Engineer: What surface does this antibody Fv cover on its target, a bacterial DUF2007 domain-containing protein?

The target is MALVKPETFDDKEVTMVYVVGRLSEGKRVEQILSAKAIDYAVDIEPYQSRLLGILPVKHEGIGFYVLSAQVDFCRRVLREAGLVQGLVEEDRD

The starting design is VH: QVQLQESGPGLVKPSQTLSLTCTVSGYSITSGYDWNWIRQHPGKGLEWIGYIDYDGDTNYNPSLKSRVTISRDTSKNQFSLKLSSVTAADTAVYYCARGGLGSDYWGQGTLVTVSS VL: DVVMTQSPLSLPVTLGQPASISCRSSQSSEEPTEYLYLEWFQQRPGQSPRLLIYGVSRRYSGVPDRFSGSGSGTDFTLKISRVEAEDVGVYYCYQRFENFSTFGQGTKLEIK

The two are predicted to dock like this:
């Protein structure tokens, strides 16, 4: 079980790996991370959606945080599951 | 500046279909959120009826689902409730509301009375 | 199946005193995302519901800071630090689940 309480990460370095704007997508992210036994925390985060040809619309969504050491693994797992719209990525040098 | 407004008949006869429309201004119902119907019986609490989301998918209260249909007309930016086979127990104030992390915009509510 | 149970159902309060309303879910939530979809509403007499708190503890725009929310898992609390006459009304908790949503029964706050 990869259940998370916010206090679990109080003293640890974490990185946001995914952000969702709807509960059903969030549940799918949770299922995938839990199936891999990855601990995660969630919090309300700024969420920006963009429609083709339309200015960005800013909302609030749910951000998923994992240990920073696991972030690359988590990105790959989520991408392979087809969860790319909310994936938080960083450029390499 | 987002506004929701319910419209429809205030009186419905038993066994008929209750039909209400929510007109949304200031936000496109296809751009995000869940678009909810909620009711309140006289002197009672709030009861969630169901929603249609921005993709057009629906979810309904299990206690009502056999009688409920929620649909939308995206060209008019409206979503609608149909509740079939009504009885006096369906007399209530009906609200529409936008749902997300918070349900931030509500209509003013419309009373629907089911009476012979 | 899932019930949100509010306590108390009737809450007489002296002006200027604190008030506290509890909301408990009958479904154990091991999934943090669902508990974040916890809201509190105020319904003044004759009005539509008004959003007070979302995300368990986030005050909606324009809500006075005497209102606060807290909780986790299945247990949630709305607090009013100092009740004012305008706070009279019925308060509801509301939780979204993946496939349905449900309200608590409501708590009627009155000035005694």
């Amino acid at each position: 079980m990869a259940l998370v309480k916010p206090e679990t990460f109080d003293d640890k370095e974490v990185t946001m790996v995914y952000v969702v704007g709807r509960l059903s997508e969030g549940k799918r992210v949770e299922q995938i991370l839990s199936a891999k036994a990855i601990d995660y925390a969630v919090d309300i985060e700024p969420y920006q959606s963009r429609l083709l040809g339309i200015l960005p619309v800013k909302h609030e969504g749910i951000g998923f945080y994992v240990l920073s050491a696991q972030v690359d693994f988590c990105r790959r797992v989520l991408r392979e599951a087809g969860l790319v719209q909310g994936l938080v990525e960083e450029d390499r040098d | 500046q987002v506004q929701l407004q319910e419209s429809g008949p205030g009186l419905v006869k038993p066994s008929q279909t209750l039909s209400l429309t929510c007109t949304v201004s200031g936000y496109s119902i296809t751009s995000g959120y869940d678009w909810n119907w909620i009711r309140q019986h006289p002197g009672k609490g709030l009861e969630w009826i169901g929603y249609i989301d921005y993709d057009g998918d629906t979810n309904y209260n299990p206690s009502l689902k056999s009688r409920v249909t929620i649909s939308r007309d995206t060209s008019k930016n409206q979503f609608s409730l149909k509740l079939s086979s009504v009885t006096a127990a369906d007399t209530a104030v009906y609200y529409c509301a936008r749902g997300g992390l918070g349900s931030d915009y509500w209509g003013q509510g419309t009373l629907v009375t089911v009476s012979s | 199946d899932v019930v949100m149970t509010q306590s108390p159902l009737s809450l007489p309060v002296t002006l200027g005193q604190p008030a506290s309303i509890s909301c408990r879910s009958s479904q154990s939530s091991e999934e943090p995302t669902e508990y974040l979809y916890l809201e509190w509403f105020q319904q003044r007499p004759g009005q539509s519901p008004r959003l007070l708190i979302y995300g368990v503890s986030r005050r909606y725009s324009g809500v006075p800071d005497r209102f606060s929310g807290s909780g986790s898992g299945t247990d949630f609390t709305l607090k009013i630090s100092r009740v004012e006459a305008e706070d009279v009304g019925v308060y509801y908790c509301y939780q979204r689940f993946e496939n349905f949503s449900t309200f608590g029964q409501g708590t009627k706050l009155e000035i005694k």

Analyst: It covers a helix and neighboring strands, where hydrophobic L23, V42, I44 and I62 lie among charged R22, K27, E30, D43 and E60. All structures and binding changes here are computed, not measured. Numbering runs sequentially along each chain, and residues without a chain label are the target's.

Engineer: With the start as the baseline, do light-chain Y37R and F97G weaken or strengthen binding?

Analyst: They weaken predicted binding sharply. In the baseline, the tyrosine rests against L23 and I62, and the phenylalanine grazes L23. The variant has no reliable pose, but a charge and a possible cavity probably suit this greasy patch poorly.

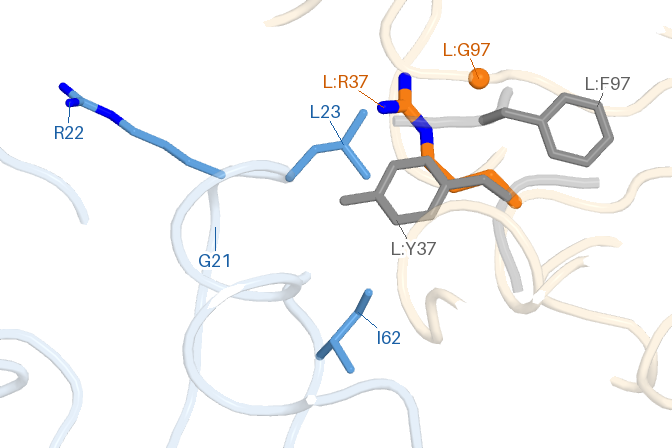
Light-chain Y37R and F97G near L23 and I62, with old side chains gray, new ones orange and target residues blue. These views use one predicted model apiece and draw its polar contacts as dashes; the text follows the consensus of the predictions, so the two can differ.

Engineer: Would light-chain Y54F with F97V make a stronger or weaker candidate?

Analyst: Much weaker, the model suggests. The first swap removes the hydroxyl available for hydrogen bonding to E60, and the second shrinks a side chain beside L23. The new contacts are uncertain.

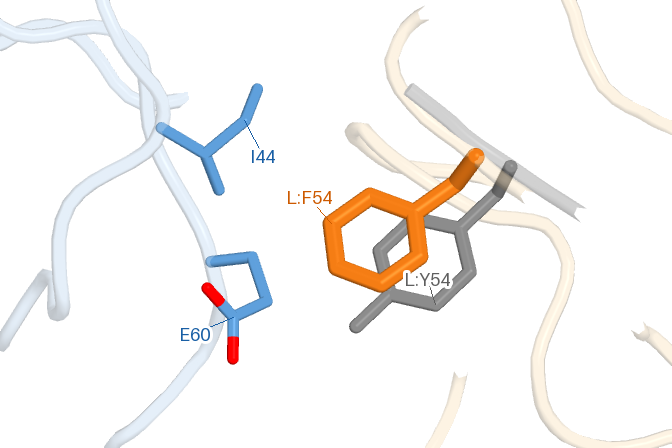
Light-chain Y54F beside I44 and E60.

Engineer: Rate heavy-chain Y27S and Y54F with light-chain Y37P and R58T.

Analyst: Harmful, most likely, with no dependable pose predicted. The three tyrosines contact H59, R22 and the L23/I62 patch respectively, while the arginine forms salt bridges with D43 and E60. Losing any of these could matter.

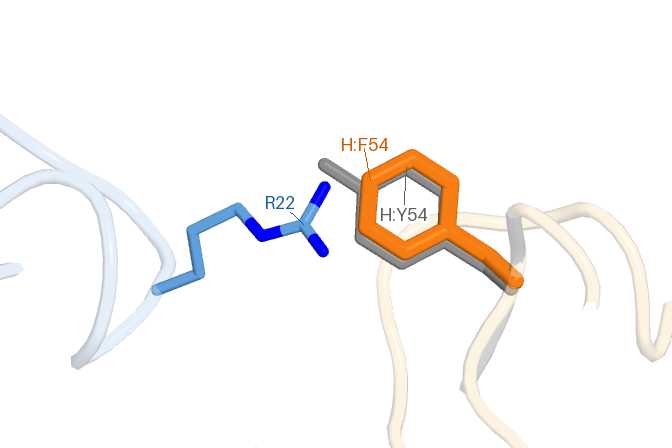
Heavy-chain Y54F near R22, overlaid on the baseline pose.

Engineer: What is your best estimate for light-chain E30L and E34M?

Analyst: They weaken binding, by this estimate. Light-chain E30 only brushes L3, but light-chain E34 touches L23 and pairs with K27. The variant's placement is unclear, though neutral methionine cannot keep that salt bridge.

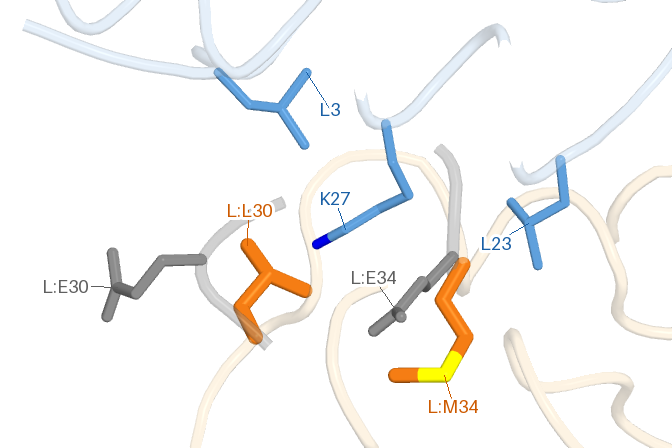
Light-chain E34M and E30L with L3, L23 and K27.

Engineer: Do light-chain Y37R and Y54R weaken or strengthen binding?

Analyst: They greatly weaken it in the model. One tyrosine covers L23 and I62, and the other hydrogen bonds to E60. Arginine could in principle pair with E60, but no trustworthy pose supports that.

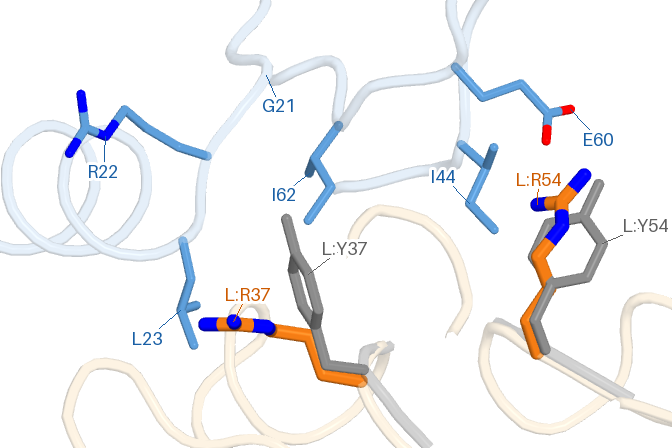
Light-chain Y37R and Y54R on the baseline pose, near L23, E60 and I62.

Engineer: Is a variant with light-chain P32T and Y54T stronger or weaker?

Analyst: Weaker, the prediction suggests, with its geometry unsettled. The proline nestles among L3, E30, Y40 and V42, and the tyrosine reaches E60. Threonine may reproduce neither the former's shape nor the latter's reach.

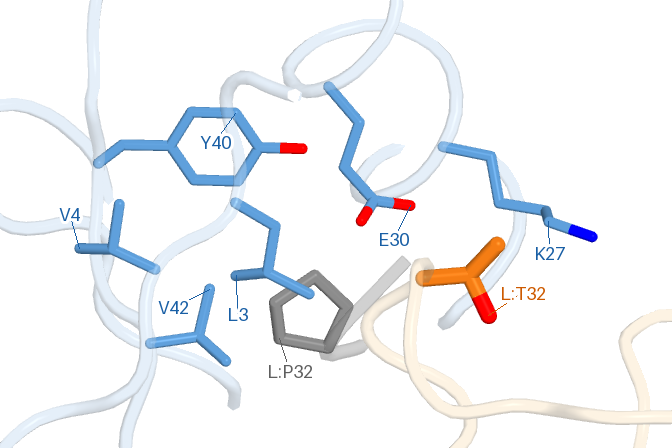
Light-chain P32T among L3, E30, Y40 and V42.

Engineer: How do you rate light-chain T33D with Y54F?

Analyst: Very harmful to expected binding. The threonine touches L23 and I62 and hydrogen bonds to E30. No clear pose emerges, but aspartate may repel E30, while phenylalanine cannot donate the tyrosine's hydrogen bond to E60.

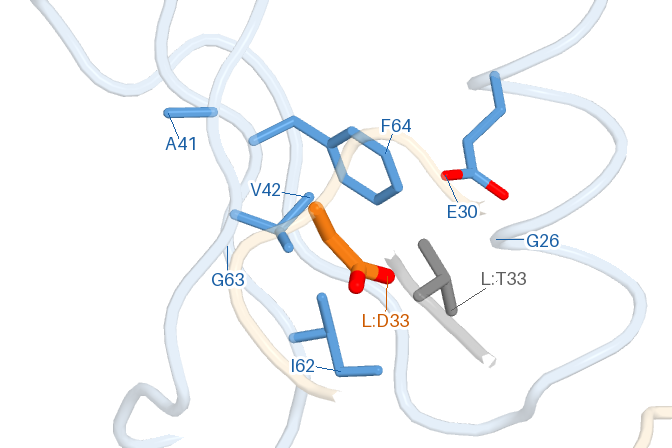
Light-chain T33D on the baseline pose, near E30, V42 and I62.

Engineer: What do you estimate for heavy-chain Y33S with light-chain E34F, L36Y and R58K?

Analyst: A large predicted loss. The swaps alter, in order, a hydrogen bond partner of H59, a salt bridge to K27, packing against V42 and I62, and the partner of D43 and E60. Without a credible pose, the causes stay entangled.

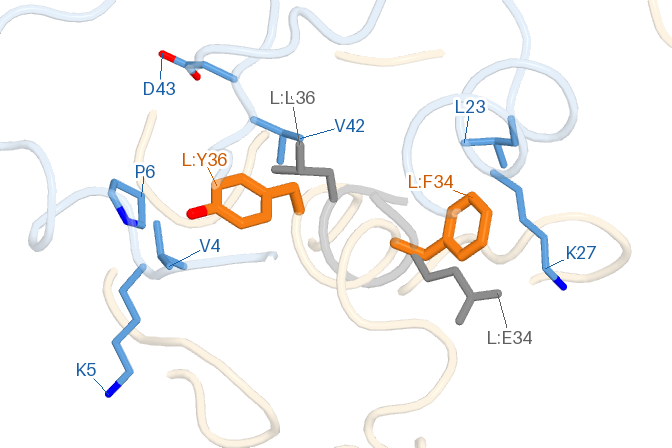
Light-chain E34F and L36Y near L23, K27 and V42.

Engineer: Do light-chain E31D and R58N weaken or strengthen binding?

Analyst: They weaken modelled binding severely. The glutamate pairs with K27, and the arginine with D43 and E60. New contacts are unresolved, but aspartate has less reach and asparagine has no charge.

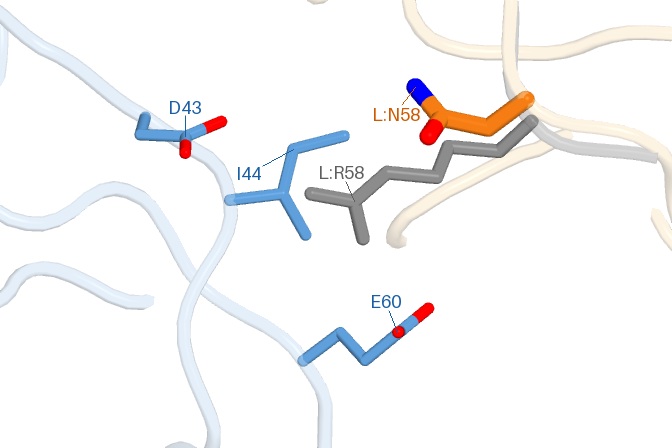
Light-chain R58N on the baseline pose, beside D43, I44 and E60.

Engineer: Would light-chain E31Y with P32F be a stronger or weaker candidate?

Analyst: Much stronger, the model suggests, and this variant becomes the baseline. The glutamate pairs with K27 but sits near the target's like-charged E30. Tyrosine lies against both and hydrogen bonds to Q31. Phenylalanine keeps proline's L3 and V42 contacts, trades Y40 for V4, and bonds to E30 through its backbone. Less repulsion and better packing may both contribute.

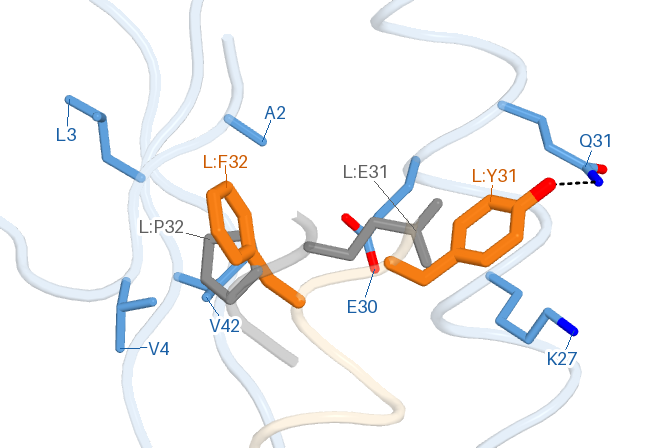
Light-chain P32F and E31Y with L3, V4, K27, E30 and Q31.

Engineer: Rate heavy-chain Y33R and L101D with light-chain F32Y and Y37F.

Analyst: Very harmful, by prediction. The arginine loses the H59 contact. Aspartate gives up leucine's packing against I44 and I62 and approaches E60, a plausible repulsion despite a hydrogen bond to the G61 backbone. Light-chain Y32 trades L3 and V42 for K5, while light-chain F37 keeps L23 and I62.

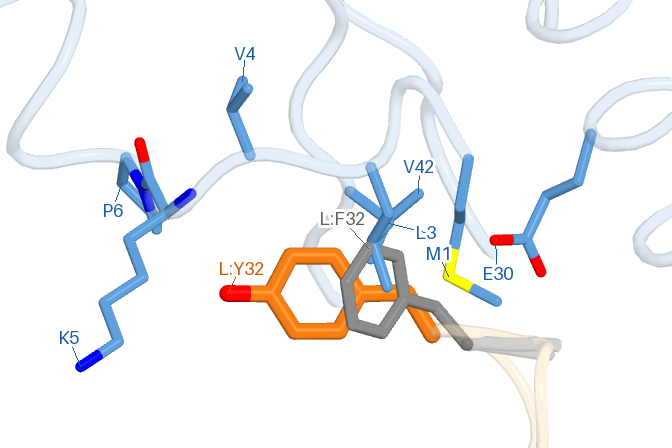
Light-chain F32Y near L3, V4, K5 and E30.

Engineer: What is your estimate for heavy-chain L101H with light-chain F32Y, Y37F and G55D?

Analyst: Far weaker computed binding, with no settled pose. Histidine replaces a leucine touching I44 and I62, and aspartate replaces a glycine that skims I44. Added polarity there may hurt, as may the altered rings beside V4 and L23.

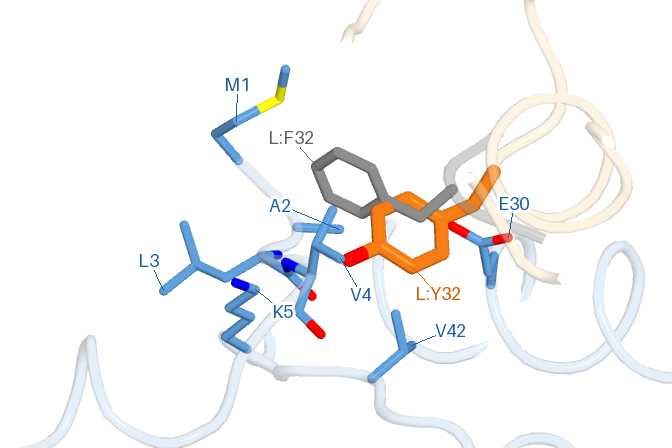
Light-chain F32Y on the baseline pose, near L3, V4 and V42.

Engineer: Does heavy-chain Y33L with light-chain E30K, T33V and R96E weaken or strengthen binding?

Analyst: It strengthens predicted binding, so all four swaps join the baseline. Valine loses threonine's side-chain hydrogen bond to the target's E30, keeps the backbone one, and adds K27, V42 and F64 to its packing. That suggests a hydrophobic pocket, though no swap is isolated. Leucine retains the H59 contact, and the new lysine and glutamate hardly reach the target.

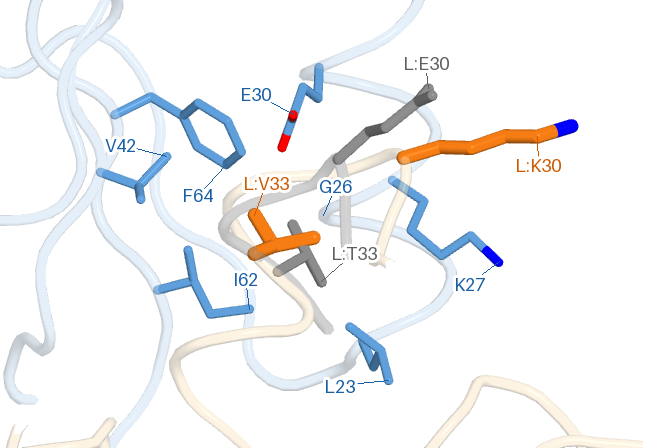
Light-chain T33V and E30K with target L23, E30, V42 and F64.

Engineer: Are heavy-chain L33F and Y54F with light-chain L36V and Y37R a stronger or weaker combination?

Analyst: Much weaker in the model, and the pose shifts. The heavy-chain swaps lose the H59 contact and the R22 hydrogen bond. Valine largely loses leucine's packing against V42, I44 and I62, and arginine keeps L23 but not I62. Poorer hydrophobic coverage probably contributes.

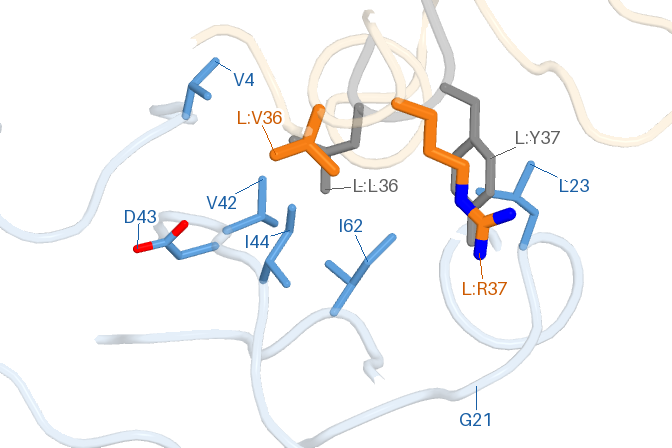
Light-chain L36V and Y37R near L23, V42, I44 and I62.

Engineer: Rate heavy-chain D34F with light-chain E34A, Y37F and E98D.

Analyst: Most likely very harmful to predicted binding. Heavy-chain F34 gains contact with R22, and the light-chain positions still touch L23, I62 and S24. However, both glutamate salt bridges to K27 disappear, plausibly because alanine is uncharged and aspartate too short.

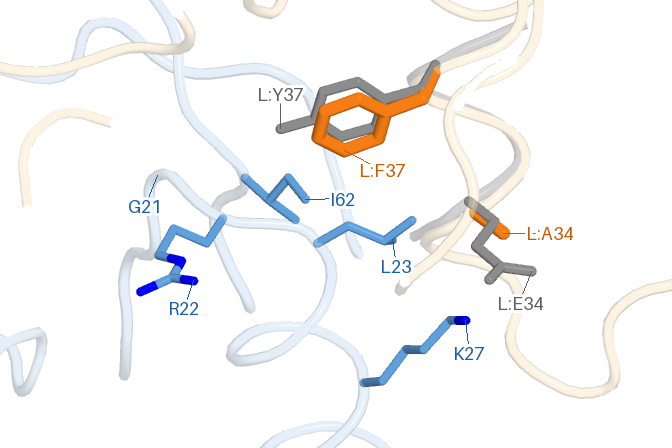
Light-chain Y37F and E34A near L23, K27 and I62.

Engineer: What do you estimate for heavy-chain S31P and L33F with light-chain L36H and E98M?

Analyst: Greatly weakened binding, by this estimate, with no reliable placement. The original heavy-chain residues graze S49 and touch H59. Histidine may fit V42, I44 and I62 less well than leucine, and methionine cannot keep the salt bridge to K27.

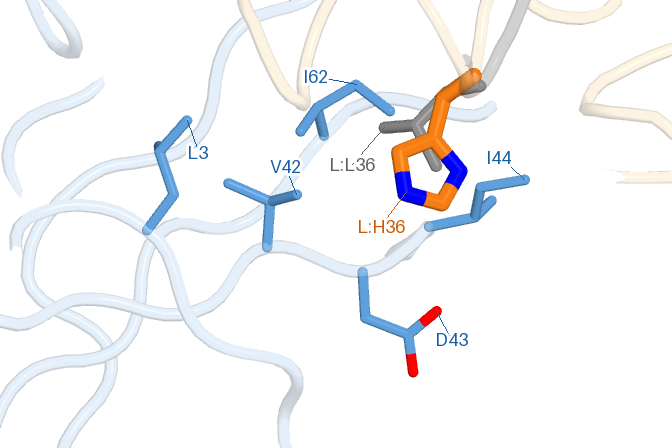
Light-chain L36H beside V42, I44 and I62.

Engineer: Which design comes out best overall?

Analyst: The one carrying heavy-chain Y33L and light-chain E30K, E31Y, P32F, T33V and R96E. It is predicted to bind far better than the start, with moderate confidence in its interface.

Its sequence is VH: QVQLQESGPGLVKPSQTLSLTCTVSGYSITSGLDWNWIRQHPGKGLEWIGYIDYDGDTNYNPSLKSRVTISRDTSKNQFSLKLSSVTAADTAVYYCARGGLGSDYWGQGTLVTVSS VL: DVVMTQSPLSLPVTLGQPASISCRSSQSSKYFVEYLYLEWFQQRPGQSPRLLIYGVSRRYSGVPDRFSGSGSGTDFTLKISRVEAEDVGVYYCYQEFENFSTFGQGTKLEIK

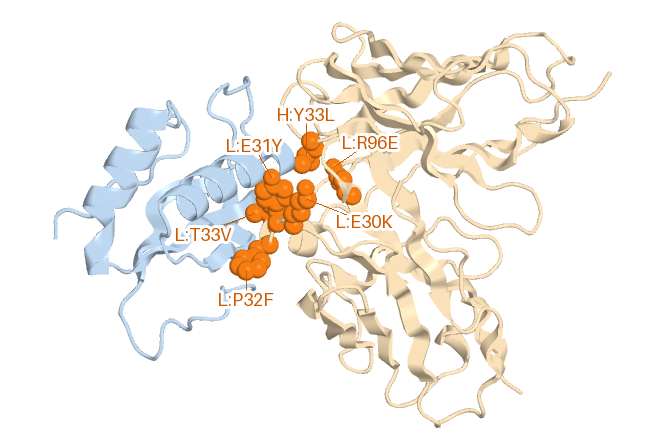
The final complex, with the target pale blue, the binder pale orange and changed side chains as orange spheres.

Engineer: What does this target want from a binder?

Analyst: The predictions favor a largely hydrophobic light-chain loop across the helix and strands. That means aromatics at light-chain 31 and 32, facing Q31 and the target's N-terminus, and a compact valine at light-chain 33 reaching V42 and F64. Light-chain L36 and Y37 cover I62 and its neighbors, while heavy-chain L101 rests against E60 and G61.

Around this core, they favor complementary polar partners: light-chain E34 and E98 for K27, light-chain R58 for D43, light-chain Y54 for E60, and heavy-chain D53, Y54 and D55 for R22.

They disfavor putting charge on the hydrophobic patch, placing acids against the target's E30 or E60, and stripping away those polar partners. Every variant combines swaps, so each preference for a single position remains an inference.